A site that mixes exposed nonpolar side chains with charged ones poses a double chemical problem, since a binder must cover the former without stripping water from the latter and leaving them unpaired. The antitoxin Xre/MbcA/ParS-like toxin-binding domain-containing protein from Enterobacterales presented such a surface, spread over helices and loops, to a series of antibody Fv variants. All structures and outcomes described here were predicted, and none was measured.

Target sequence: MGLELDYIGDNAWNDLVKSFNEVYSNADVDILTEKMNGACDMAIVINGKIGLKGGLEWMKRKAKMLENIRPLDCLNDPELIKRLRQYLIELPC

Starting Fv: VH: QVQLVQSGAEVKKPGASVKVSCKASGYTFDDLFTNWVRQAPGQGLEWMGDINTITGYTQYDKKFQGRVTMTRDTSISTAYMELSRLRSDDTAVYYCARHIYDENIGRFKIVWGQGTTVTVSS VL: DIQMTQSPSFLSASVGDRVTITCRASQGIIFMLAWYQQKPEKAPKRLIYAASILDSGVPSRFSGSGSGTEFTLTISSLQPEDFATYYCQQILQKPLTFGQGTKLEIK

Modelled complex:
């Protein structure tokens, strides 16, 4: 059982990404995108909720909330991407 | 399971400083943030700021910028909020709160400290 | 900063009543809103996250709806333990501002 089962959907995710891009757009997103293997949508949300320095540390750290894998470990599996998106949705800014 | 225990009530004079502690038991590495929220007597909740427990990076409401300092000591699983140059309108209950993932229910939840009453009076 | 305005500020109701509380944001916050219940001298308890997601252990009589700038908390059949103060909080961007609160009192 994981957060991916509670994922509220792509429309909600895309709305969040759009809102964060309008508010938090800067060069830090480009740095995070590169470290996220091109996942720009993730980078936008990470930058807005955590920031560049915190985001770089956060993405390398195993999280109990992700079932003891790193955010970086989620990027190659569609179900783990849903898990990571839902985790980011549920974090308070 | 995570519990947040805050330091005890404080009575301060205007111009002094107060430092409130918030100790986590259970899990210290599941939570990226400790939030601080205060509530004056008979009033609503007011978000003060937060600290990223991994990096120590802080963000404060501009109302408190220059008077508040949030820190953490990961070796004892404790976050701190210090408010300086106290005024009578800083009289409030100060809460810490953290988000955690609860494995037993499979959901993200918020854990709050019990609150710390700070009274500022001349 | 995003301002959150609740209405009503005070609400008097009887056990069994259906109660609605409204929260309005000064700018669009999509679905990024939480609802809290607070009883005297206690820490707040979150009821609802992301406008409509009920927290674990919260009775099903509580529900939330809305998006954009207008949000509603509904209690379908008021119980004695529901007399409390209710707060909304926008959770889109810092500072994570709260509404001023709605005090729900027994009639």
């Amino acid at each position: 059982m994981g957060l991916e089962l509670d994922y509220i959907g792509d429309n909600a995710w895309n709305d969040l990404v759009k809102s964060f891009n309008e508010v938090y757009s800067n060069a830090d997103v480009d740095i995070l995108t590169e470290k996220m293997n091109g996942a720009c949508d993730m980078a936008i949300v990470i930058n807005g909720k955590i920031g560049l320095k915190g985001g770089l540390e956060w993405m390398k750290r195993k999280a109990k909330m992700l079932e003891n894998i790193r955010p970086l470990d989620c990027l190659n599996d569609p179900e783990l991407i849903k898990r990571l998106r839902q985790y980011l949705i549920e974090l308070p800014c | 399971q995570v519990q947040l225990v805050q330091s005890g009530a404080e009575v301060k004079k205007p111009g002094a400083s107060v430092k409130v502690s918030c100790k986590a038991s259970g899990y210290t590495f599941d939570d990226l943030f400790t939030n601080w929220v205060r509530q004056a007597p008979g009033q609503g909740l007011e978000w003060m700021g937060d600290i990223n427990t991994i990096t120590g990076y802080t963000q404060y409401d501009k109302k408190f910028q220059g008077r508040v300092t949030m820190t953490r000591d990961t070796s004892i699983s404790t976050a701190y909020m210090e408010l300086s140059r106290l005024r009578s309108d800083d009289t409030a209950v100060y809460y810490c709160a953290r988000h955690i993932y609860d494995e037993n229910i499979g959901r993200f939840k918020i854990v709050w400290g019990q609150g710390t009453t700070v009274t500022v009076s001349s | 900063d995003i301002q959150m305005t609740q209405s009503p500020s005070f609400l008097s109701a009887s056990v069994g009543d259906r109660v609605t509380i409204t929260c309005r944001a000064s700018q669009g916050i999509i679905f990024m809103l939480a609802w809290y219940q607070q009883k005297p001298e206690k820490a707040p308890k979150r009821l609802i996250y992301a406008a409509s997601i009920l927290d674990s252990g919260v009775p099903s009589r509580f529900s939330g709806s809305g998006s954009g700038t207008e949000f509603t908390l509904t209690i379908s059949s008021l119980q004695p333990e529901d007399f409390a103060t209710y707060y909304c909080q926008q959770i889109l961007q810092k500072p994570l501002t709260f509404g001023q609160g709605t005090k729900l009192e027994i009639k």

Antibody residues carry the prefix H: or L: for the heavy or light chain, target residues carry none, and numbering is sequential along each chain. Each candidate made one change to the running best, which it replaced only if it ranked higher.

The first candidate carried L:I53L in CDR-L2, where the isoleucine only grazed I8. It ranked level with the start. Leucine found no lasting contact, suggesting that this marginal touch had contributed little.

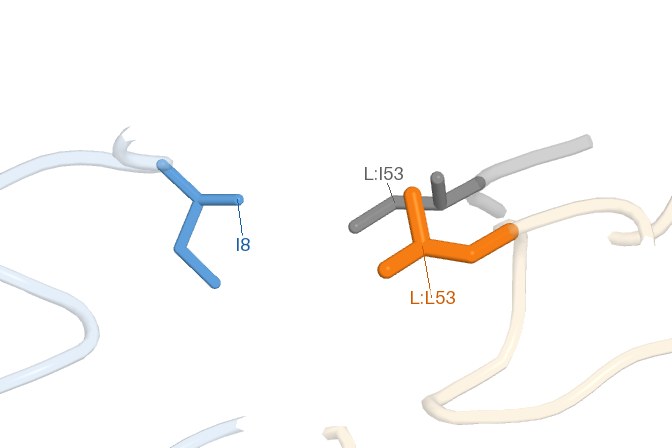
L:I53L near target I8, with the old side chain in gray, the new one in orange and the target in blue. Only one of the repeated predictions is pictured each time, with dashes for its possible hydrogen bonds; the text counts only contacts that most of the models share.

In CDR-H3, H:R107H replaced an arginine that formed a salt bridge with D6. The change was predicted to be tolerated, without gain. Histidine lay against D6 and E90 and hydrogen-bonded to both, which may have compensated for the lost ion pair.

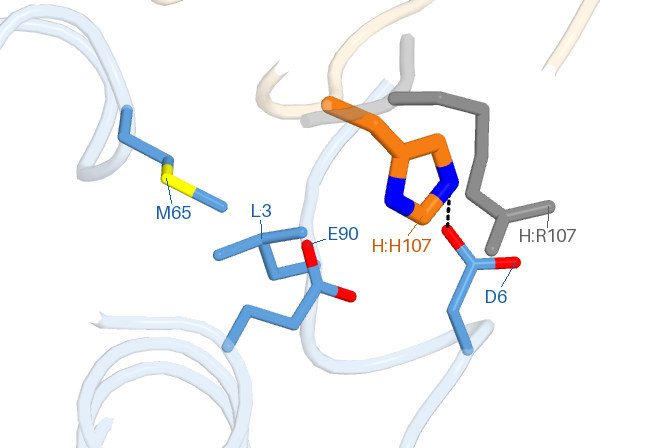
H:R107H with target L3, D6, M65 and E90.

H:T55A shortened a CDR-H2 threonine that had no persistent partner on the target. The ranking hardly moved. Alanine brushed E57, while the contacts of H:E103 with K64 and H:F108 with L91 disappeared, apparently at little cost.

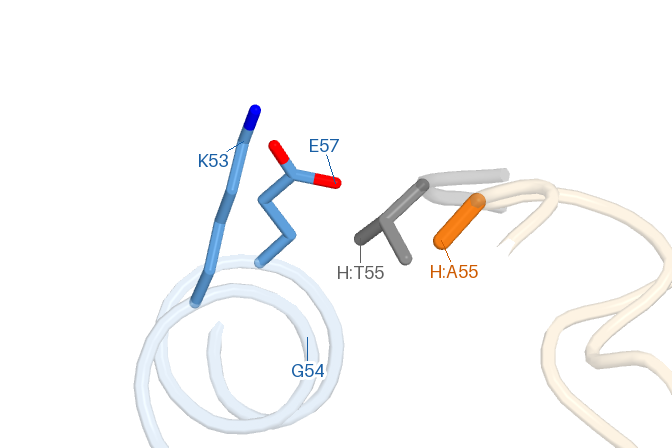
H:T55A beside target K53, G54 and E57.

H:Y101F removed the hydroxyl from a CDR-H3 tyrosine resting on M65. The calculation neither favored nor disfavored it. Phenylalanine lay against both K64 and M65, so the ring seemed sufficient without its polar tip.

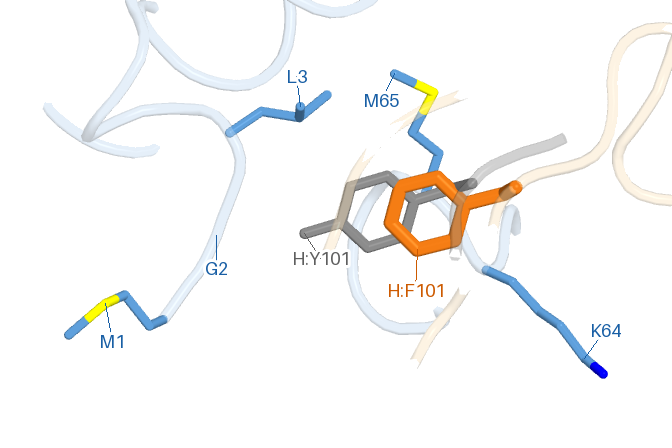
H:Y101F with target L3, K64 and M65.

In CDR-H1, H:Y27Q exchanged a tyrosine that made no regular contact with the target. This candidate ranked about the same as the start. Glutamine was equally unengaged, and although H:E103 no longer rested on K64, nor L:I30 on D15, neither contact appeared essential.

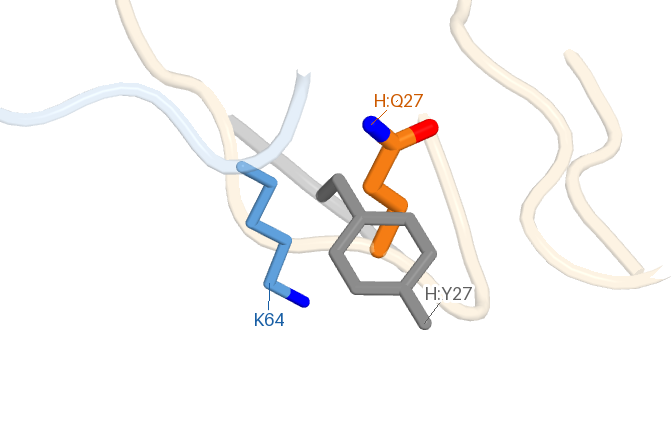
H:Y27Q and target K64.

L:M32L altered a CDR-L1 methionine that sat against the helical residue L16. The modelled interface neither improved nor deteriorated. Leucine kept the same partner, consistent with one medium-sized nonpolar side chain standing in for another, and the start remained the running best.

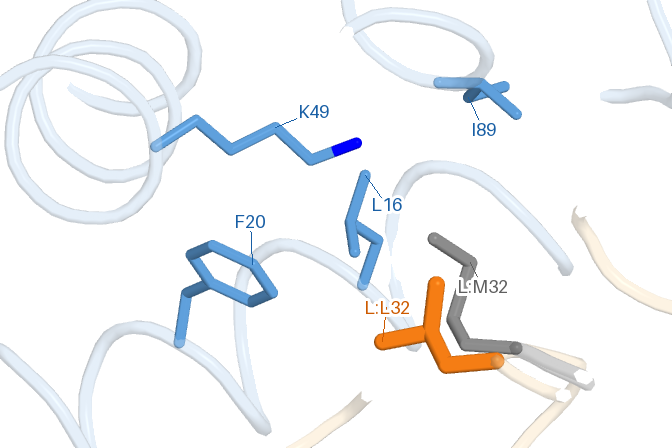
L:M32L among target L16, F20, K49 and I89.

L:L92F placed an aromatic ring in CDR-L3, where leucine had touched F20. The candidate ranked higher and became the running best. Phenylalanine spread across S19, F20 and V23, and its backbone hydrogen-bonded to Y24. Elsewhere, H:D30 gained contact with A63 and a hydrogen bond to the M65 backbone. The broader side chain probably covered this largely nonpolar helical face more fully, although the heavy-chain contacts may also have contributed.

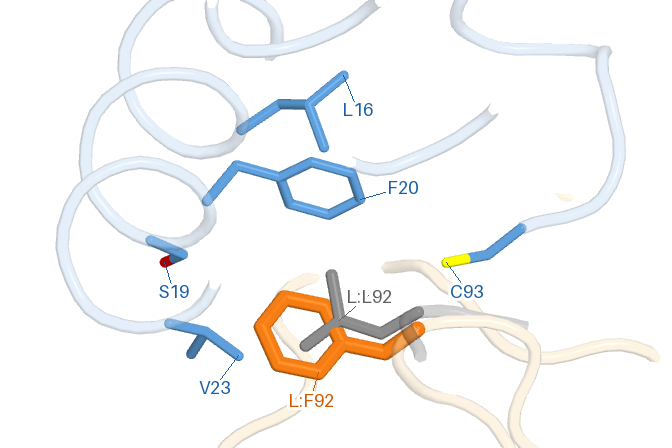
L:L92F with target L16, S19, F20, V23 and C93.

On this background, H:R107Y replaced an arginine that lay against L3 and D6 and formed salt bridges with D6 and E90. The modelled interface deteriorated sharply. Tyrosine only skimmed M65 and E90, H:D30 lost its new contacts, and H:L32 left I50. Added packing of H:F108 on P92 and L:Q93 on V23 did not make up the difference. The likely cause was that tyrosine, unlike histidine earlier, failed to supply the acidic pair with polar partners.

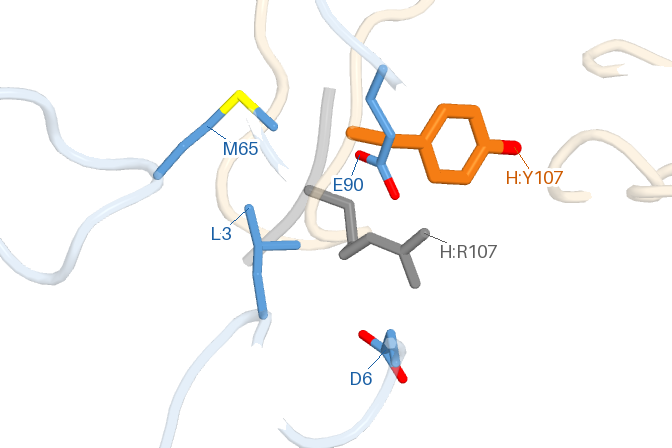
H:R107Y with target L3, D6, M65 and E90.

At the adjacent position, H:F108N exchanged a ring in contact with M65 and Y87 for a small amide. The change was predicted to stabilize the complex and was carried forward. Asparagine settled against L3 and E90 and hydrogen-bonded to E90, although H:D30 lost its bond to the M65 backbone. Either the smaller size or the new polarity could have suited the space beside E90.

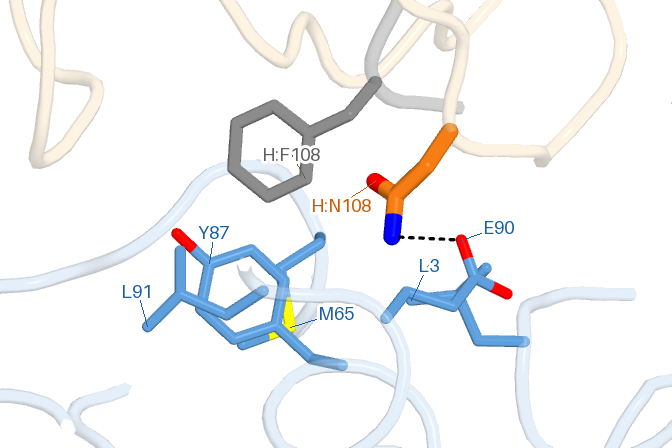
H:F108N among target L3, M65, Y87, E90 and L91.

H:N108L then replaced that asparagine, with its L3 contact and its hydrogen bond to E90, by a nonpolar residue of similar size. The candidate ranked alongside the running best, so asparagine stayed. Leucine touched L3, Y87 and E90 without the hydrogen bond, which suggested that a compact fit mattered more than polarity.

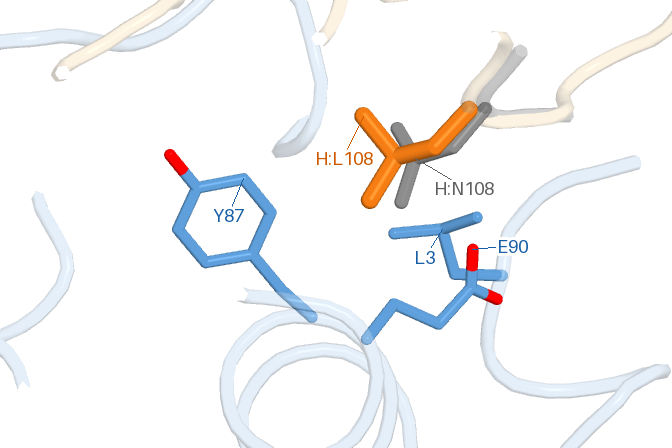
H:N108L with target L3, Y87 and E90.

H:D30T changed a CDR-H1 aspartate that by now made only glancing contact with K64. The calculation showed no clear preference. Threonine hydrogen-bonded to Y87 through its backbone, and the negative charge at this position appeared dispensable.

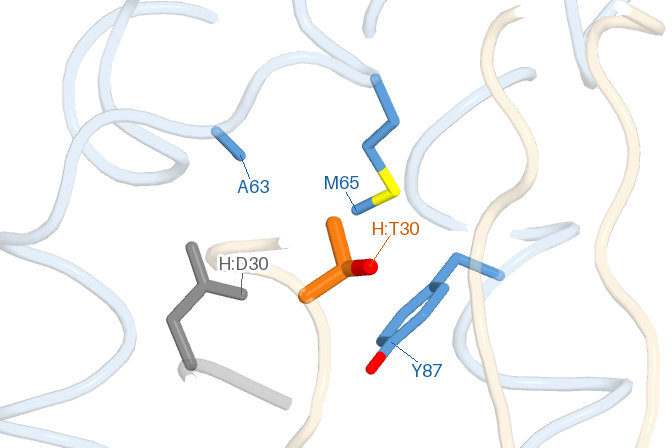
H:D30T near target A63, M65 and Y87, with the old binder superimposed on the new pose.

H:N108R put a long cationic side chain where asparagine met L3 and bonded to E90. It was disfavored by the calculation. Arginine nevertheless reached L3, M65 and E90 and formed salt bridges with D6 and E90, so the contacts alone did not explain the result. Its bulk, or a second positive charge next to H:R107, may have been costly; bulk would also fit the poorer showing of phenylalanine.

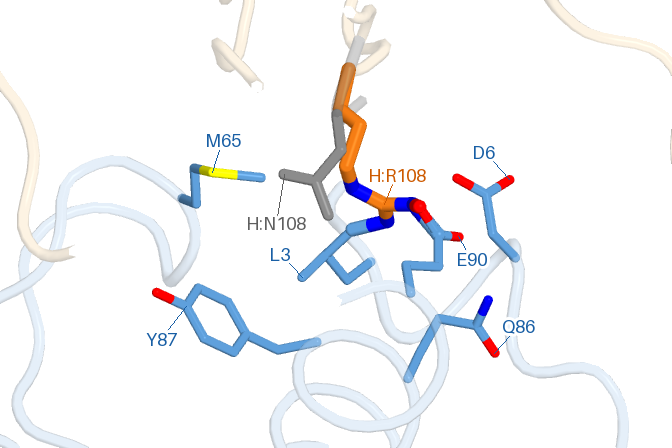
H:N108R among target L3, D6, M65, Q86, Y87 and E90.

H:R107Y was made again, now beside H:N108, where the arginine rested on D6 and formed a salt bridge with it. Once more the candidate ranked far lower. Tyrosine lay against G2 and L3 and hydrogen-bonded to the M1 backbone, while H:N108 lost L3. These contacts at the target's N-terminus were seemingly no substitute for engaging D6.

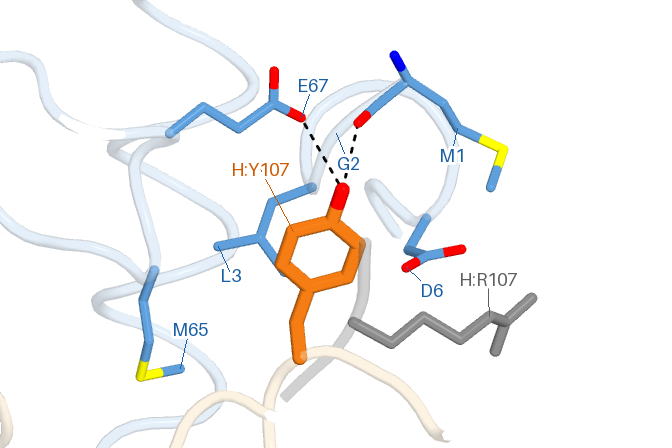
H:R107Y with target M1, G2, L3 and D6.

H:Y101V introduced a short, branched residue in place of the tyrosine, which now spanned L3, K64 and M65. The change was predicted to be severely damaging. Valine retained K64 and M65 but did not reach L3, while H:T55 gained contact with K53. Given the earlier tolerance of phenylalanine, the position probably needed the reach and flat surface of an aromatic ring.

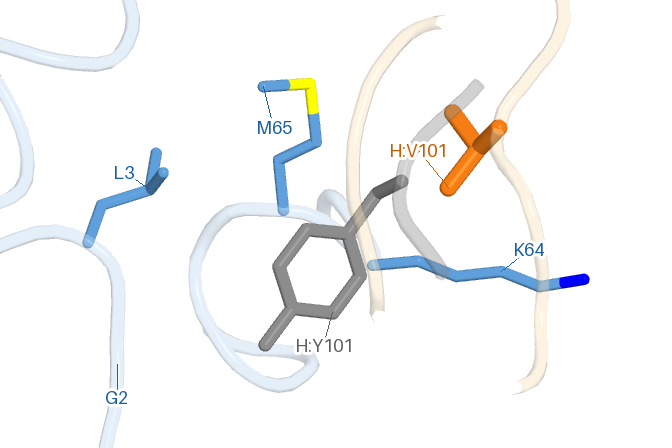
H:Y101V with target G2, L3, K64 and M65.

In CDR-L3, L:I91T altered an isoleucine that leaned on P92 and shared a backbone-to-backbone hydrogen bond with C93. The modelled interface was about as good as before. Threonine preserved both interactions, plausibly because it kept the β-branched shape and the hydrogen bond required no side-chain atoms.

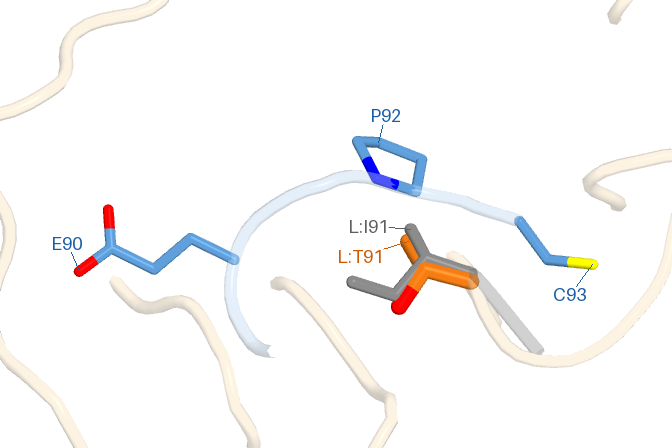
L:I91T beside target E90, P92 and C93.

L:I53R lengthened and charged the CDR-L2 residue, whose isoleucine now sat against I8. This was predicted to be advantageous, and the candidate became the running best. Arginine kept the I8 contact and added a hydrogen bond to the D6 backbone. Elsewhere, H:D30 met K64 and bonded to its backbone, H:I54 reached E57, and L:Y49 lost a hydrogen bond to E90. The benefit may have come from pairing an aliphatic stem with a donor tip, which neither isoleucine nor leucine could offer.

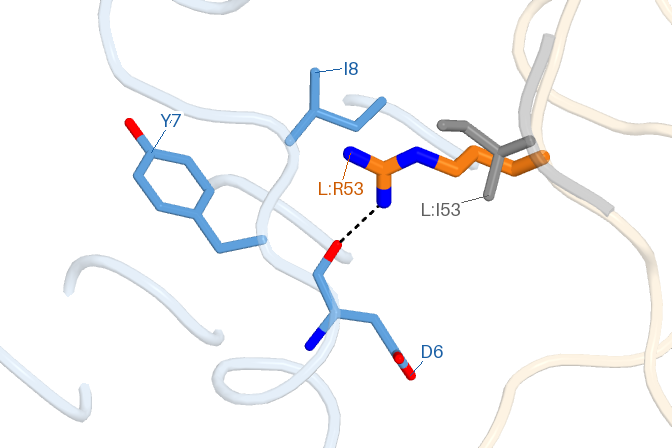
L:I53R with target D6, Y7 and I8.

H:I54Y enlarged a CDR-H2 isoleucine lodged against E57, W58 and R61. The ranking was essentially unchanged. Tyrosine kept only R61, but H:D30 gained hydrogen bonds to the M65 backbone and, through its own backbone, to Y87, perhaps offsetting the lost packing.

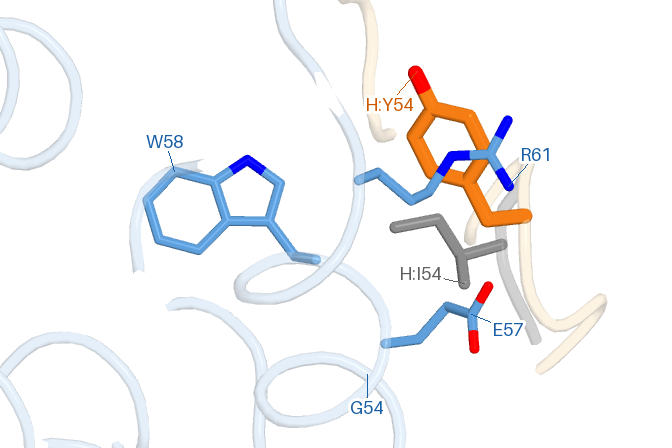
H:I54Y near target G54, E57, W58 and R61.

L:I91V trimmed the isoleucine that touched P92 and paired with the C93 backbone. It was predicted to be tolerated but brought no advantage. Valine held both interactions, while H:N108 gained Y87, L:M32 gained F20 and H:F33 lost L91. As with threonine, a smaller β-branched residue appeared to suffice.

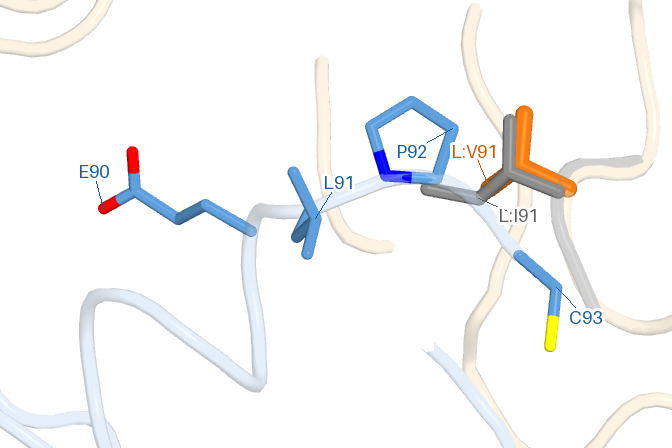
L:I91V beside target E90, L91, P92 and C93.

The best design overall combined L:L92F, H:F108N and L:I53R. It ranked far higher than the start, and its interface was predicted with confidence.

Final Fv: VH: QVQLVQSGAEVKKPGASVKVSCKASGYTFDDLFTNWVRQAPGQGLEWMGDINTITGYTQYDKKFQGRVTMTRDTSISTAYMELSRLRSDDTAVYYCARHIYDENIGRNKIVWGQGTTVTVSS VL: DIQMTQSPSFLSASVGDRVTITCRASQGIIFMLAWYQQKPEKAPKRLIYAASRLDSGVPSRFSGSGSGTEFTLTISSLQPEDFATYYCQQIFQKPLTFGQGTKLEIK

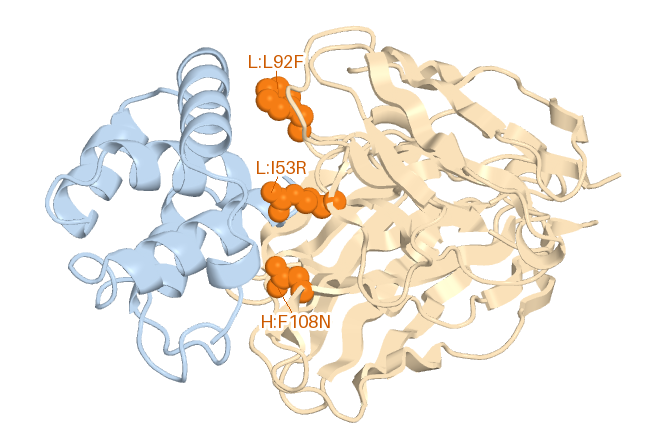
The final complex, with the target in pale blue, the binder in pale orange and the side chains that differ from the start as orange spheres.

Taken together, the predictions favored a CDR-H3 matched to both the acidic and the nonpolar parts of the site. H:107 called for a polar partner to D6 and E90, either arginine or, in the starting background, histidine. H:101 called for an aromatic ring across L3, K64 and M65, and H:108 for a compact residue such as asparagine or leucine beside L3 and E90. In the light chain, the calculation preferred phenylalanine at L:92, over the helical face of S19, F20 and V23, and arginine at L:53, where it could touch I8 and bond to the D6 backbone. L:91 held the target's C-terminal end about equally well with isoleucine, valine or threonine.

Further modelled packing came from H:L32 on I50, W58 and L91, from L:I30 on L16 and S19, and from L:F31 on A12 and I89, although these positions were never varied. The choices the predictions argued against were tyrosine at H:107, valine in place of the ring at H:101, and a large side chain at H:108, even one that added salt bridges.